Researcher: The target is the PID domain of human amyloid beta precursor protein binding family B member 1, and the binder is an antibody Fv.

Target: FAVRSLGWVEMTEEELAPGRSSVAVNNCIRQLSYHKNNLHDPMSGGWGEGKDLLLQLEDETLKLVEPQSQALLHAQPIISIRVWGVGRDSGRERDFAYVARDKLTQMLKCHVFRCEAPAKNIATSLHEICSKIMAERRNA

Starting design: VH: EVQLVESGAEVKKPGSSVKVSCKASGYTFDLYIMHWVRQAPGQGLEWMGGILPARGKAYYAQKFQGRVTITADESTSTAYMELSSLRSEDTAVYYCARKPLNFMSGMDVWGQGTTVTVSS VL: QSALTQPASVSGSLGQSVTISCTGTSSDVGRLIGVSWYQQHPGKAPNLMIYETKRYPGVSNRFSGSKSGNTASLTISGLQAEDEADYYCSSELDLNRLVFGGGTKLTVL

A model of the two together, with the target as the first chain:
């Protein structure tokens, strides 16, 4: 999936409560799509705001790859993703987000991306992969 | 306002089919699984199946495999459940209910239920 | 036989506490994951109360969920007359499939 990083926003555990996370993720998408960016953690040579990336779903991992060099910039185990979402406002159907805890800071970060294709394609692929992982772990 | 509105009550003869509709409003239809749950008189809840509309992929409980067909129309935000070869034990209230795609939640919004009566 | 076992009925007096159990009883269920609790009053659709151990927005803090081993529990404290209803647990087989328990009728004395 071809995407452009829009950066990230910090989230709280309360925002991830049942029935609240969909709104919270969409608020993060709106923050980075319409308004000033809040918190950014641009990695040196990394995948921060404005970076064009390939988002790949393979080996039970969400991978962010630099298109020209094919360098792996970030690997997110899919099982470690807390939630993900797609922009719900008109004109935001190409915005995808996922939430994961940063291993170094322990901060919950909502990472937002602008997709070339409809963002629901990433969301549904993640759903099916996560469902398969859940089923395997339930039976193991 | 999020709403699921189901089609009206139906009376059917054994051996026929029924198709219940569930029209969704107030949310992004493609990003929620639509489940179908039935409840016979005086009985518990029974999951029949569900559909992920964004992919058009349906999932069925083993008990109903081969008799139930679940579909969705994204353009009208409407899900459908068709149950064939009806028997008297299929007399029940049929609910549609949505579940957020990958948001850690159960079925948070339910339709009002459709009563299907199967009698000769 | 349901893959999730609940007691058929429980009762308690106004102001008391009751606990409803939900136990996985077959290899098809395996470990309990994605457990939800629903309240259903007569003639009405079920209402989602709890997912895992967390209350849904607007649900009274008198309702709490817990899980230990292959058993999930719903505890209702400070029983009120309106708590008289049927209660169902469900468990996710994966993100697309689920099963319900047989249901528990709560009577408030």
């Amino acid at each position: 999936f071809a995407v452009r990083s829009l950066g990230w926003v910090e989230m709280t555990e309360e925002e991830l409560a049942p029935g609240r996370s969909s709104v919270a993720v969409n608020n993060c998408i709106r923050q980075l799509s319409y308004h000033k960016n809040n918190l950014h953690d641009p990695m040196s040579g990394g995948w921060g705001e404005g970076k064009d990336l390939l988002l790949q779903l393979e080996d039970e991992t969400l991978k962010l790859v630099e298109p020209q060099s094919q360098a792996l910039l970030h690997a997110q185990p899919i099982i470690s993703i807390r939630v993900w979402g797609v922009g719900r406002d008109s004109g935001r159907e190409r915005d995808f987000a996922y939430v994961a805890r940063d291993k170094l800071t322990q901060m919950l970060k909502c990472h937002v991306f602008r997709c070339e294709a409809p963002a629901k394609n990433i969301a549904t692929s993640l759903h099916e992969i996560c469902s398969k992982i859940m089923a395997e772990r339930r039976n193991a | 306002e999020v709403q699921l509105v189901e089609s009206g009550a139906e009376v059917k003869k054994p051996g026929s089919s029924v198709k219940v509709s569930c029209k969704a409003s107030g949310y992004t239809f493609d990003l929620y699984i639509m489940h179908w749950v039935r409840q016979a008189p005086g009985q518990g809840l029974e999951w029949m199946g569900g559909i992920l509309p964004a992919r058009g992929k349906a999932y069925y409980a083993q008990k109903f495999q081969g008799r139930v067909t679940i579909t969705a129309d994204e353009s009208t935000s409407t899900a459908y459940m068709e149950l064939s070869s009806l028997r008297s034990e299929d007399t029940a209230v049929y609910y549609c209910a949505r579940k957020p795609l990958n948001f850690m939640s159960g079925m948070d919004v339910w339709g009002q239920g459709t009563t299907v009566t199967v009698s000769s | 036989q349901s893959a999730l076992t609940q007691p058929a009925s429980v009762s308690g007096s106004l102001g008391q506490s009751v606990t409803i159990s939900c136990t996985g009883t077959s290899s098809d269920v395996g470990r309990l994951i994605g457990v939800s609790w629903y309240q259903q009053h007569p003639g009405k659709a079920p209402n989602l109360m709890i997912y895992e151990t967390k209350r849904y927005p607007g649900v009274s803090n008198r309702f709490s969920g817990s899980k230990s081993g292959n058993t999930a529990s719903l505890t209702i404290s400070g029983l009120q007359a309106e708590d008289e209803a049927d209660y169902y647990c469900s468990s996710e087989l994966d993100l697309n499939r689920l099963v319900f328990g047989g249901g528990t009728k709560l009577t408030v004395l």

Where is the site?

Modeller: It spans the helix from K120 to R138, the strand around W84, and the region around P18. All structures and binding effects here are computed, not measured. Binder residues carry VH or VL, the rest are the target's, and numbering runs sequentially along each chain. Each step modifies the template, the best design so far.

Researcher: Is VH F103E + VL I33Y predicted to strengthen or weaken binding?

Modeller: Predicted to strengthen it, so this becomes the template. In CDR-H3, phenylalanine has no steady contact, whereas glutamate hydrogen-bonds to S21 and rests against V83. Neighbouring VH N102 gains a backbone hydrogen bond with W84. The CDR-L1 tyrosine, like isoleucine, lies against M134 and R138. Neither substitution can be credited alone.

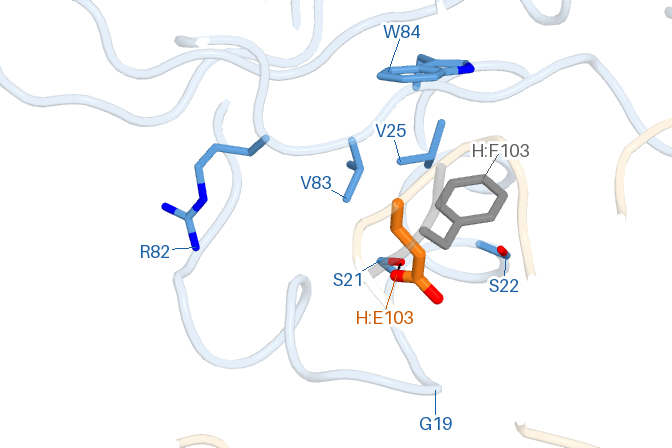
VH F103E near S21 and V83, with the old side chain gray, the new orange and target residues blue. These views use one predicted model apiece and draw its polar contacts as dashes; a bond that most other predictions lack is treated as absent in the text.

Researcher: How does VH E103D + VL E92L compare with the template in affinity?

Modeller: It falls slightly short in the prediction and is dropped. The shorter aspartate still reaches S21 and V83. The CDR-L3 leucine keeps M134, but VL positions 92 and 93 lose their backbone hydrogen bonds to R138, a possible cost.

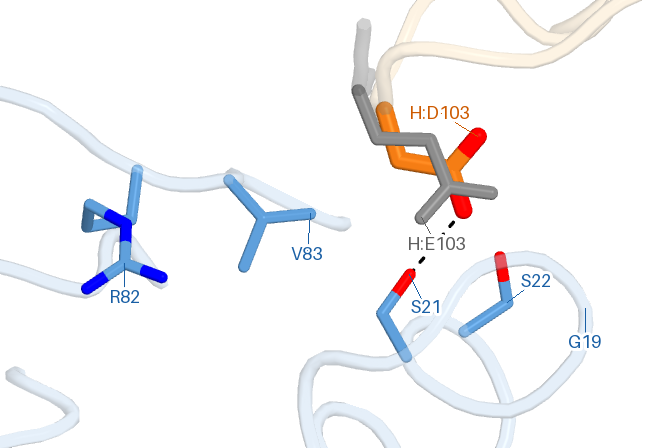
VH E103D near S21 and V83.

Researcher: Is binding preserved, improved or reduced following VL L95H?

Modeller: Predicted binding is reduced, so leucine stays. It sits against H127, C130, S131 and M134, and histidine loses the H127 contact. This helix face probably suits an aliphatic side chain better than a polar ring.

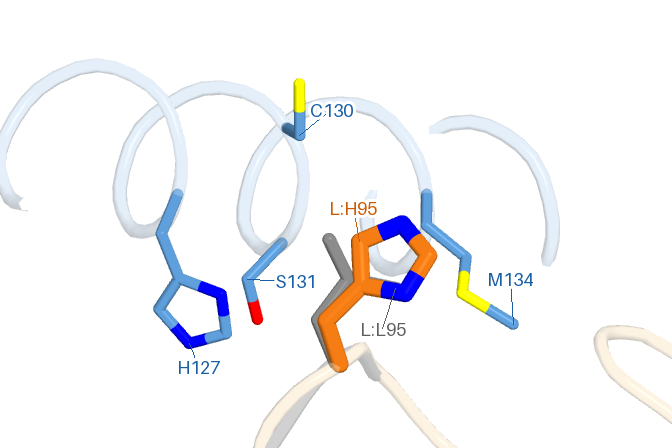
VL L95H with H127, C130, S131 and M134.

Researcher: Evaluate VH E103D + VL Y33L: better binder, worse or equivalent?

Modeller: Equivalent, as modelled, and the template stands. Aspartate retains S21 and V83, while leucine covers M134 and R138 as tyrosine does, so both seem to do similar jobs to the residues they replace.

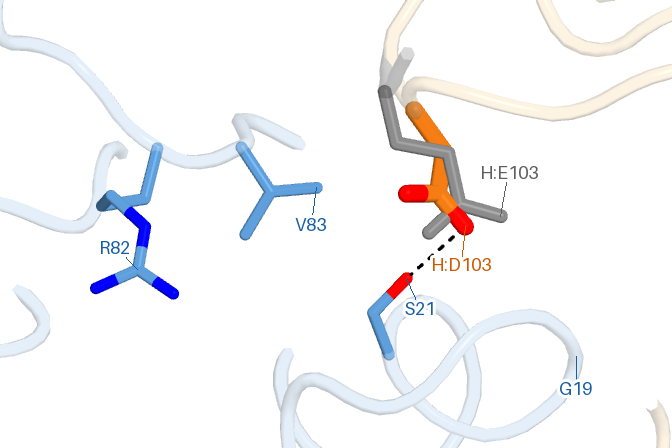
VH E103D beside G19, S21, R82 and V83.

Researcher: Does VH N102D + VL Y33G sacrifice binding strength?

Modeller: Yes, predicted strength drops, and neither is kept. Aspartate gains a salt bridge with R88 but gives up asparagine's hydrogen bonds to S22 and W84, and VH E103 leaves S21 and V83. Glycine only grazes M134, where tyrosine covers both it and R138. Either substitution could be responsible.

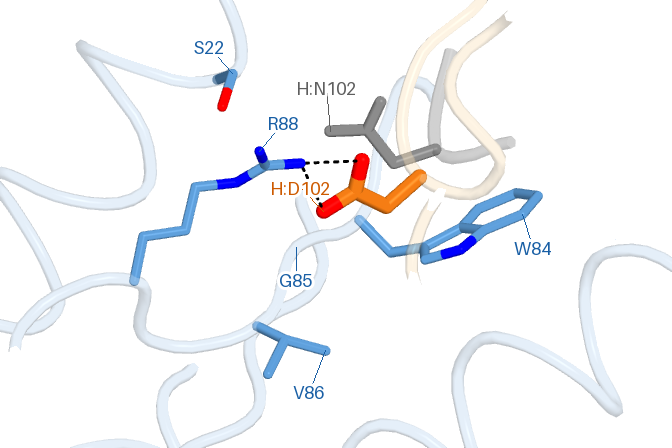
VH N102D near S22, W84 and R88.

Researcher: Would VH E103T help or hurt the interaction?

Modeller: It is predicted to hurt, so glutamate stays. Threonine trades S21 and V83 for contacts with W84, C130 and the I81 backbone, and the salt bridge from VH D30 to K120 disappears. An acidic side chain may hold the loop better at S21.

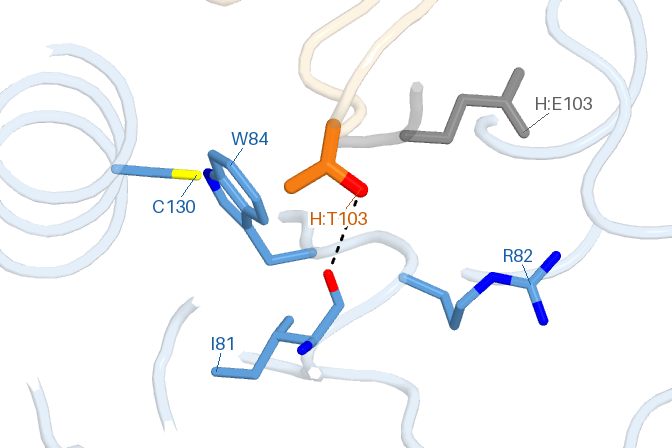
VH E103T near I81, W84 and C130, with the old binder laid onto the new pose.

Researcher: Should VH T28W strengthen or weaken binding?

Modeller: It is predicted to weaken it and is set aside. In CDR-H1, threonine just brushes R88, while tryptophan lies against G87 and R88. However, VH L52 and VH R55 lose packing on the helix, suggesting that bulk here disturbs the fit elsewhere.

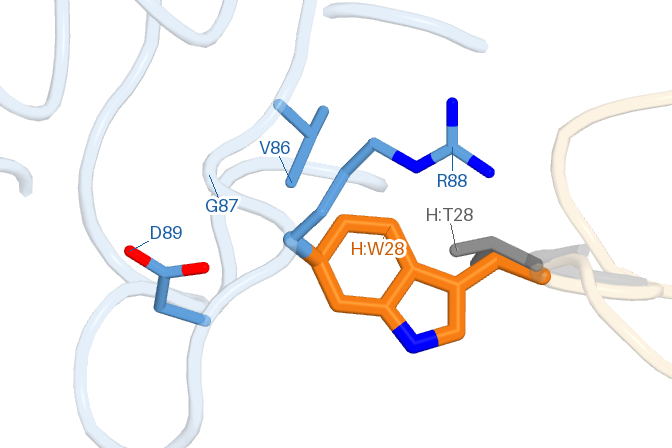
VH T28W beside G87 and R88.

Researcher: How does the affinity of VH N102I compare with the template's?

Modeller: Its predicted affinity falls short, leaving the template unchanged. Isoleucine keeps the backbone pairing with W84 but cannot make asparagine's side-chain hydrogen bonds. As in the variant with VH D102, VH E103 loses S21 and V83, so the branched side chain may unsettle the loop.

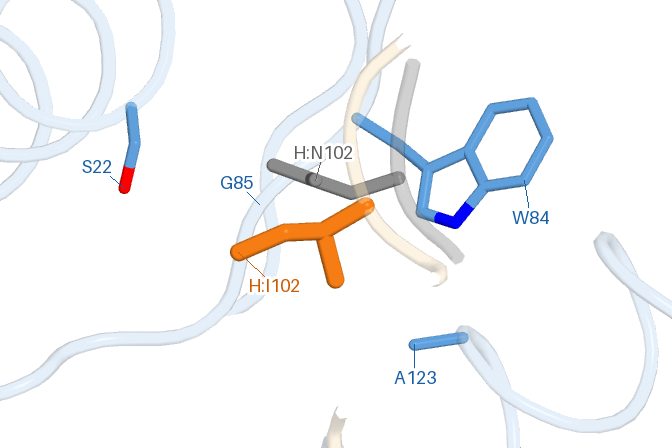
VH N102I near S22, W84 and A123.

Researcher: Following VH L101I, is binding preserved, improved or reduced?

Modeller: Improved in the prediction, making this the template. Both isomers rest on H127, while VH A54 gains contact with T124 and the VL D28 backbone bonds to R138. Branching nearer the backbone may seat CDR-H3 better, though the local contacts do not show why.

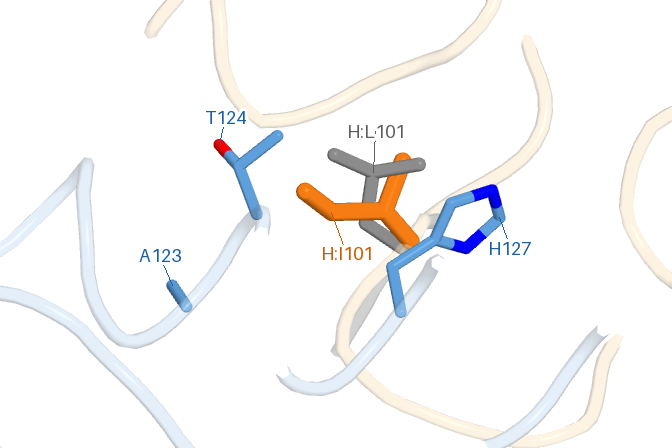
VH L101I with A123, T124 and H127.

Researcher: Does VL K54F make a better, worse or equivalent binder?

Modeller: Equivalent by prediction, so lysine stays. Phenylalanine in CDR-L2 removes a positive charge near R82, keeps P18 and adds A17. Losses elsewhere, including VL Y33 against M134, may offset that relief.

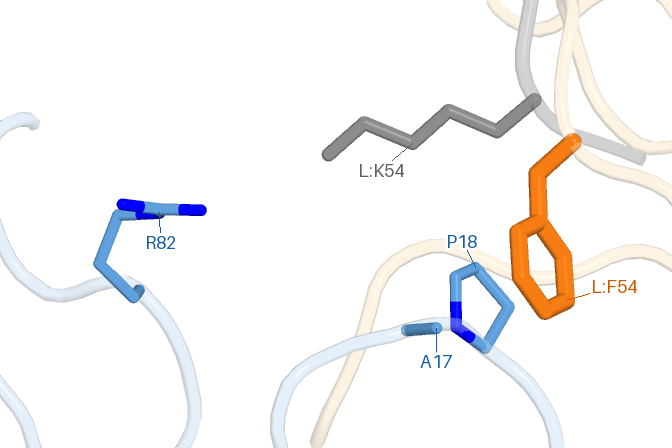
VL K54F with A17, P18 and R82.

Researcher: Does VL R31Y + VL Y33E sacrifice strength?

Modeller: No, predicted strength is preserved, and the template stands. Arginine only skims the helix end, whereas the new tyrosine hydrogen-bonds to R137 and, through its backbone, R138. Glutamate keeps M134 but exchanges packing on both target arginines for a salt bridge with R137. These polar contacts bring no net gain.

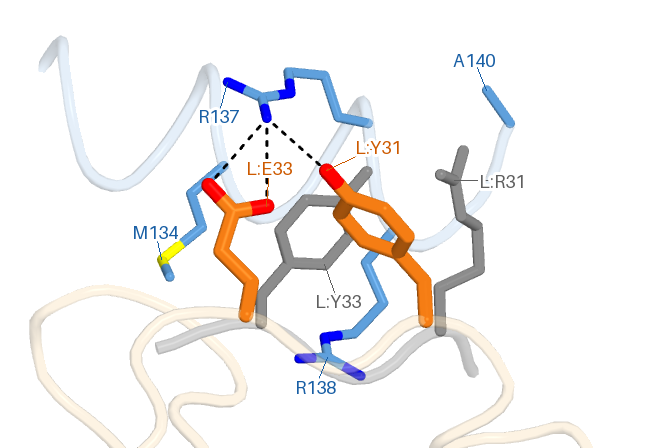
VL R31Y + VL Y33E near M134, R137 and R138.

Researcher: Would VH I101F + VL L93Q help or hurt?

Modeller: The pair is predicted to hurt greatly and is dropped. Phenylalanine spreads beyond H127 to A123 and T124, and glutamine replaces a backbone hydrogen bond to R138 with a side-chain one. VH L31 loses V86, and CDR-H2 contacts rearrange. The ring may crowd the helix, but this step cannot separate the substitutions.

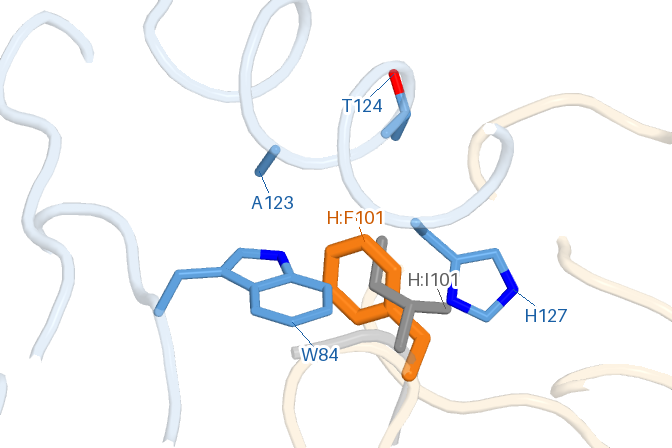
VH I101F with W84, A123, T124 and H127.

Researcher: Is VH N102G + VL P57V expected to strengthen or weaken binding?

Modeller: Expected to strengthen it, and both enter the template. Glycine keeps only the backbone pairing with W84, and VH E103 shifts from V83 to S22 while holding S21. Valine, unlike proline, has a backbone NH to donate; it bonds to the P18 backbone and touches G19 and R20. Either change could supply the gain.

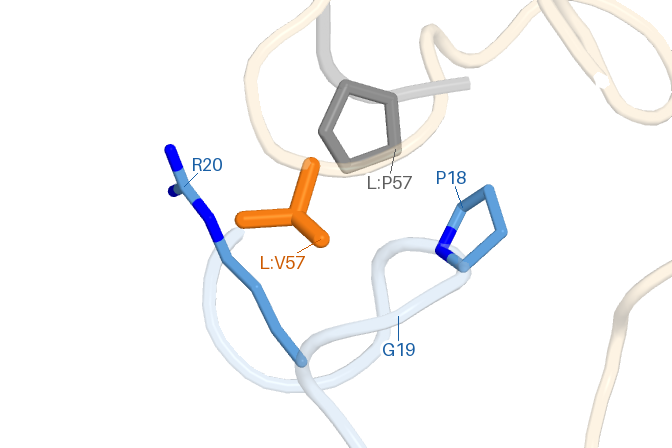
VL P57V beside P18, G19 and R20.

Researcher: How does VH G102S compare with the template in affinity?

Modeller: It is predicted to fall short, so glycine stays. Serine adds a hydrogen bond and packing at W84, yet VH E103 loses S22, VH L52 loses T124 and VL Y51 loses P18. Loop geometry may matter more here than extra contacts.

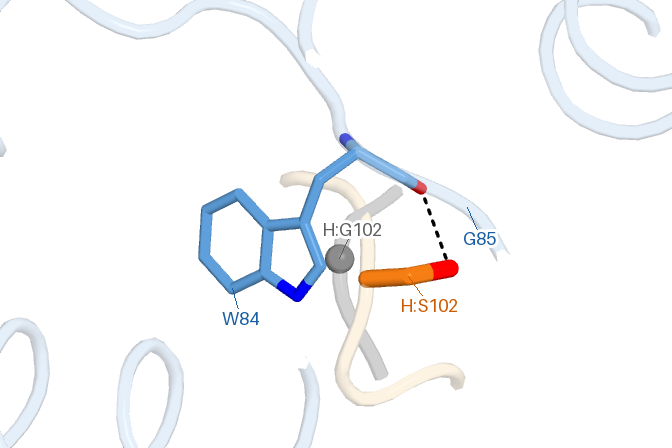
VH G102S beside W84 and G85.

Researcher: Which design ranks best overall?

Modeller: The one carrying VH L101I + VH N102G + VH F103E + VL I33Y + VL P57V, predicted to bind far better than the start.

Its sequence: VH: EVQLVESGAEVKKPGSSVKVSCKASGYTFDLYIMHWVRQAPGQGLEWMGGILPARGKAYYAQKFQGRVTITADESTSTAYMELSSLRSEDTAVYYCARKPIGEMSGMDVWGQGTTVTVSS VL: QSALTQPASVSGSLGQSVTISCTGTSSDVGRLYGVSWYQQHPGKAPNLMIYETKRYVGVSNRFSGSKSGNTASLTISGLQAEDEADYYCSSELDLNRLVFGGGTKLTVL

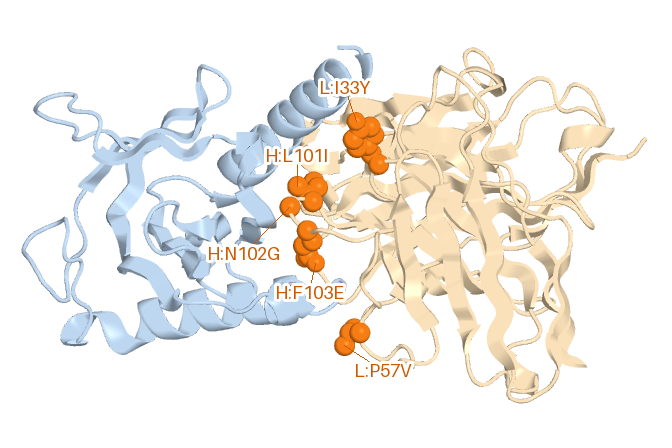
The whole final complex, with the target pale blue, the binder pale orange and side chains that differ from the start as orange spheres.

Researcher: What does this target want from a binder?

Modeller: The predictions favor a CDR-H3 that spans the site: isoleucine at VH 101 against H127, glycine at VH 102 pairing with the W84 backbone, and an acid at VH 103 reaching S21. Along the helix they favor leucine at VL 95, with light-chain backbone bonds to R138. The best design also has tyrosine at VL 33 against M134 and valine at VL 57 bonding to P18, though both arrive in paired substitutions. VH D30 and VH R55 supply salt bridges to K120 and E128.

They disfavor tryptophan at VH 28, isoleucine or serine at VH 102, threonine at VH 103 and histidine at VL 95. Phenylalanine at VH 101, aspartate at VH 102, glycine at VL 33 and glutamine at VL 93 are suspect from pairs only. Added local contact often fails to pay when contacts elsewhere are lost.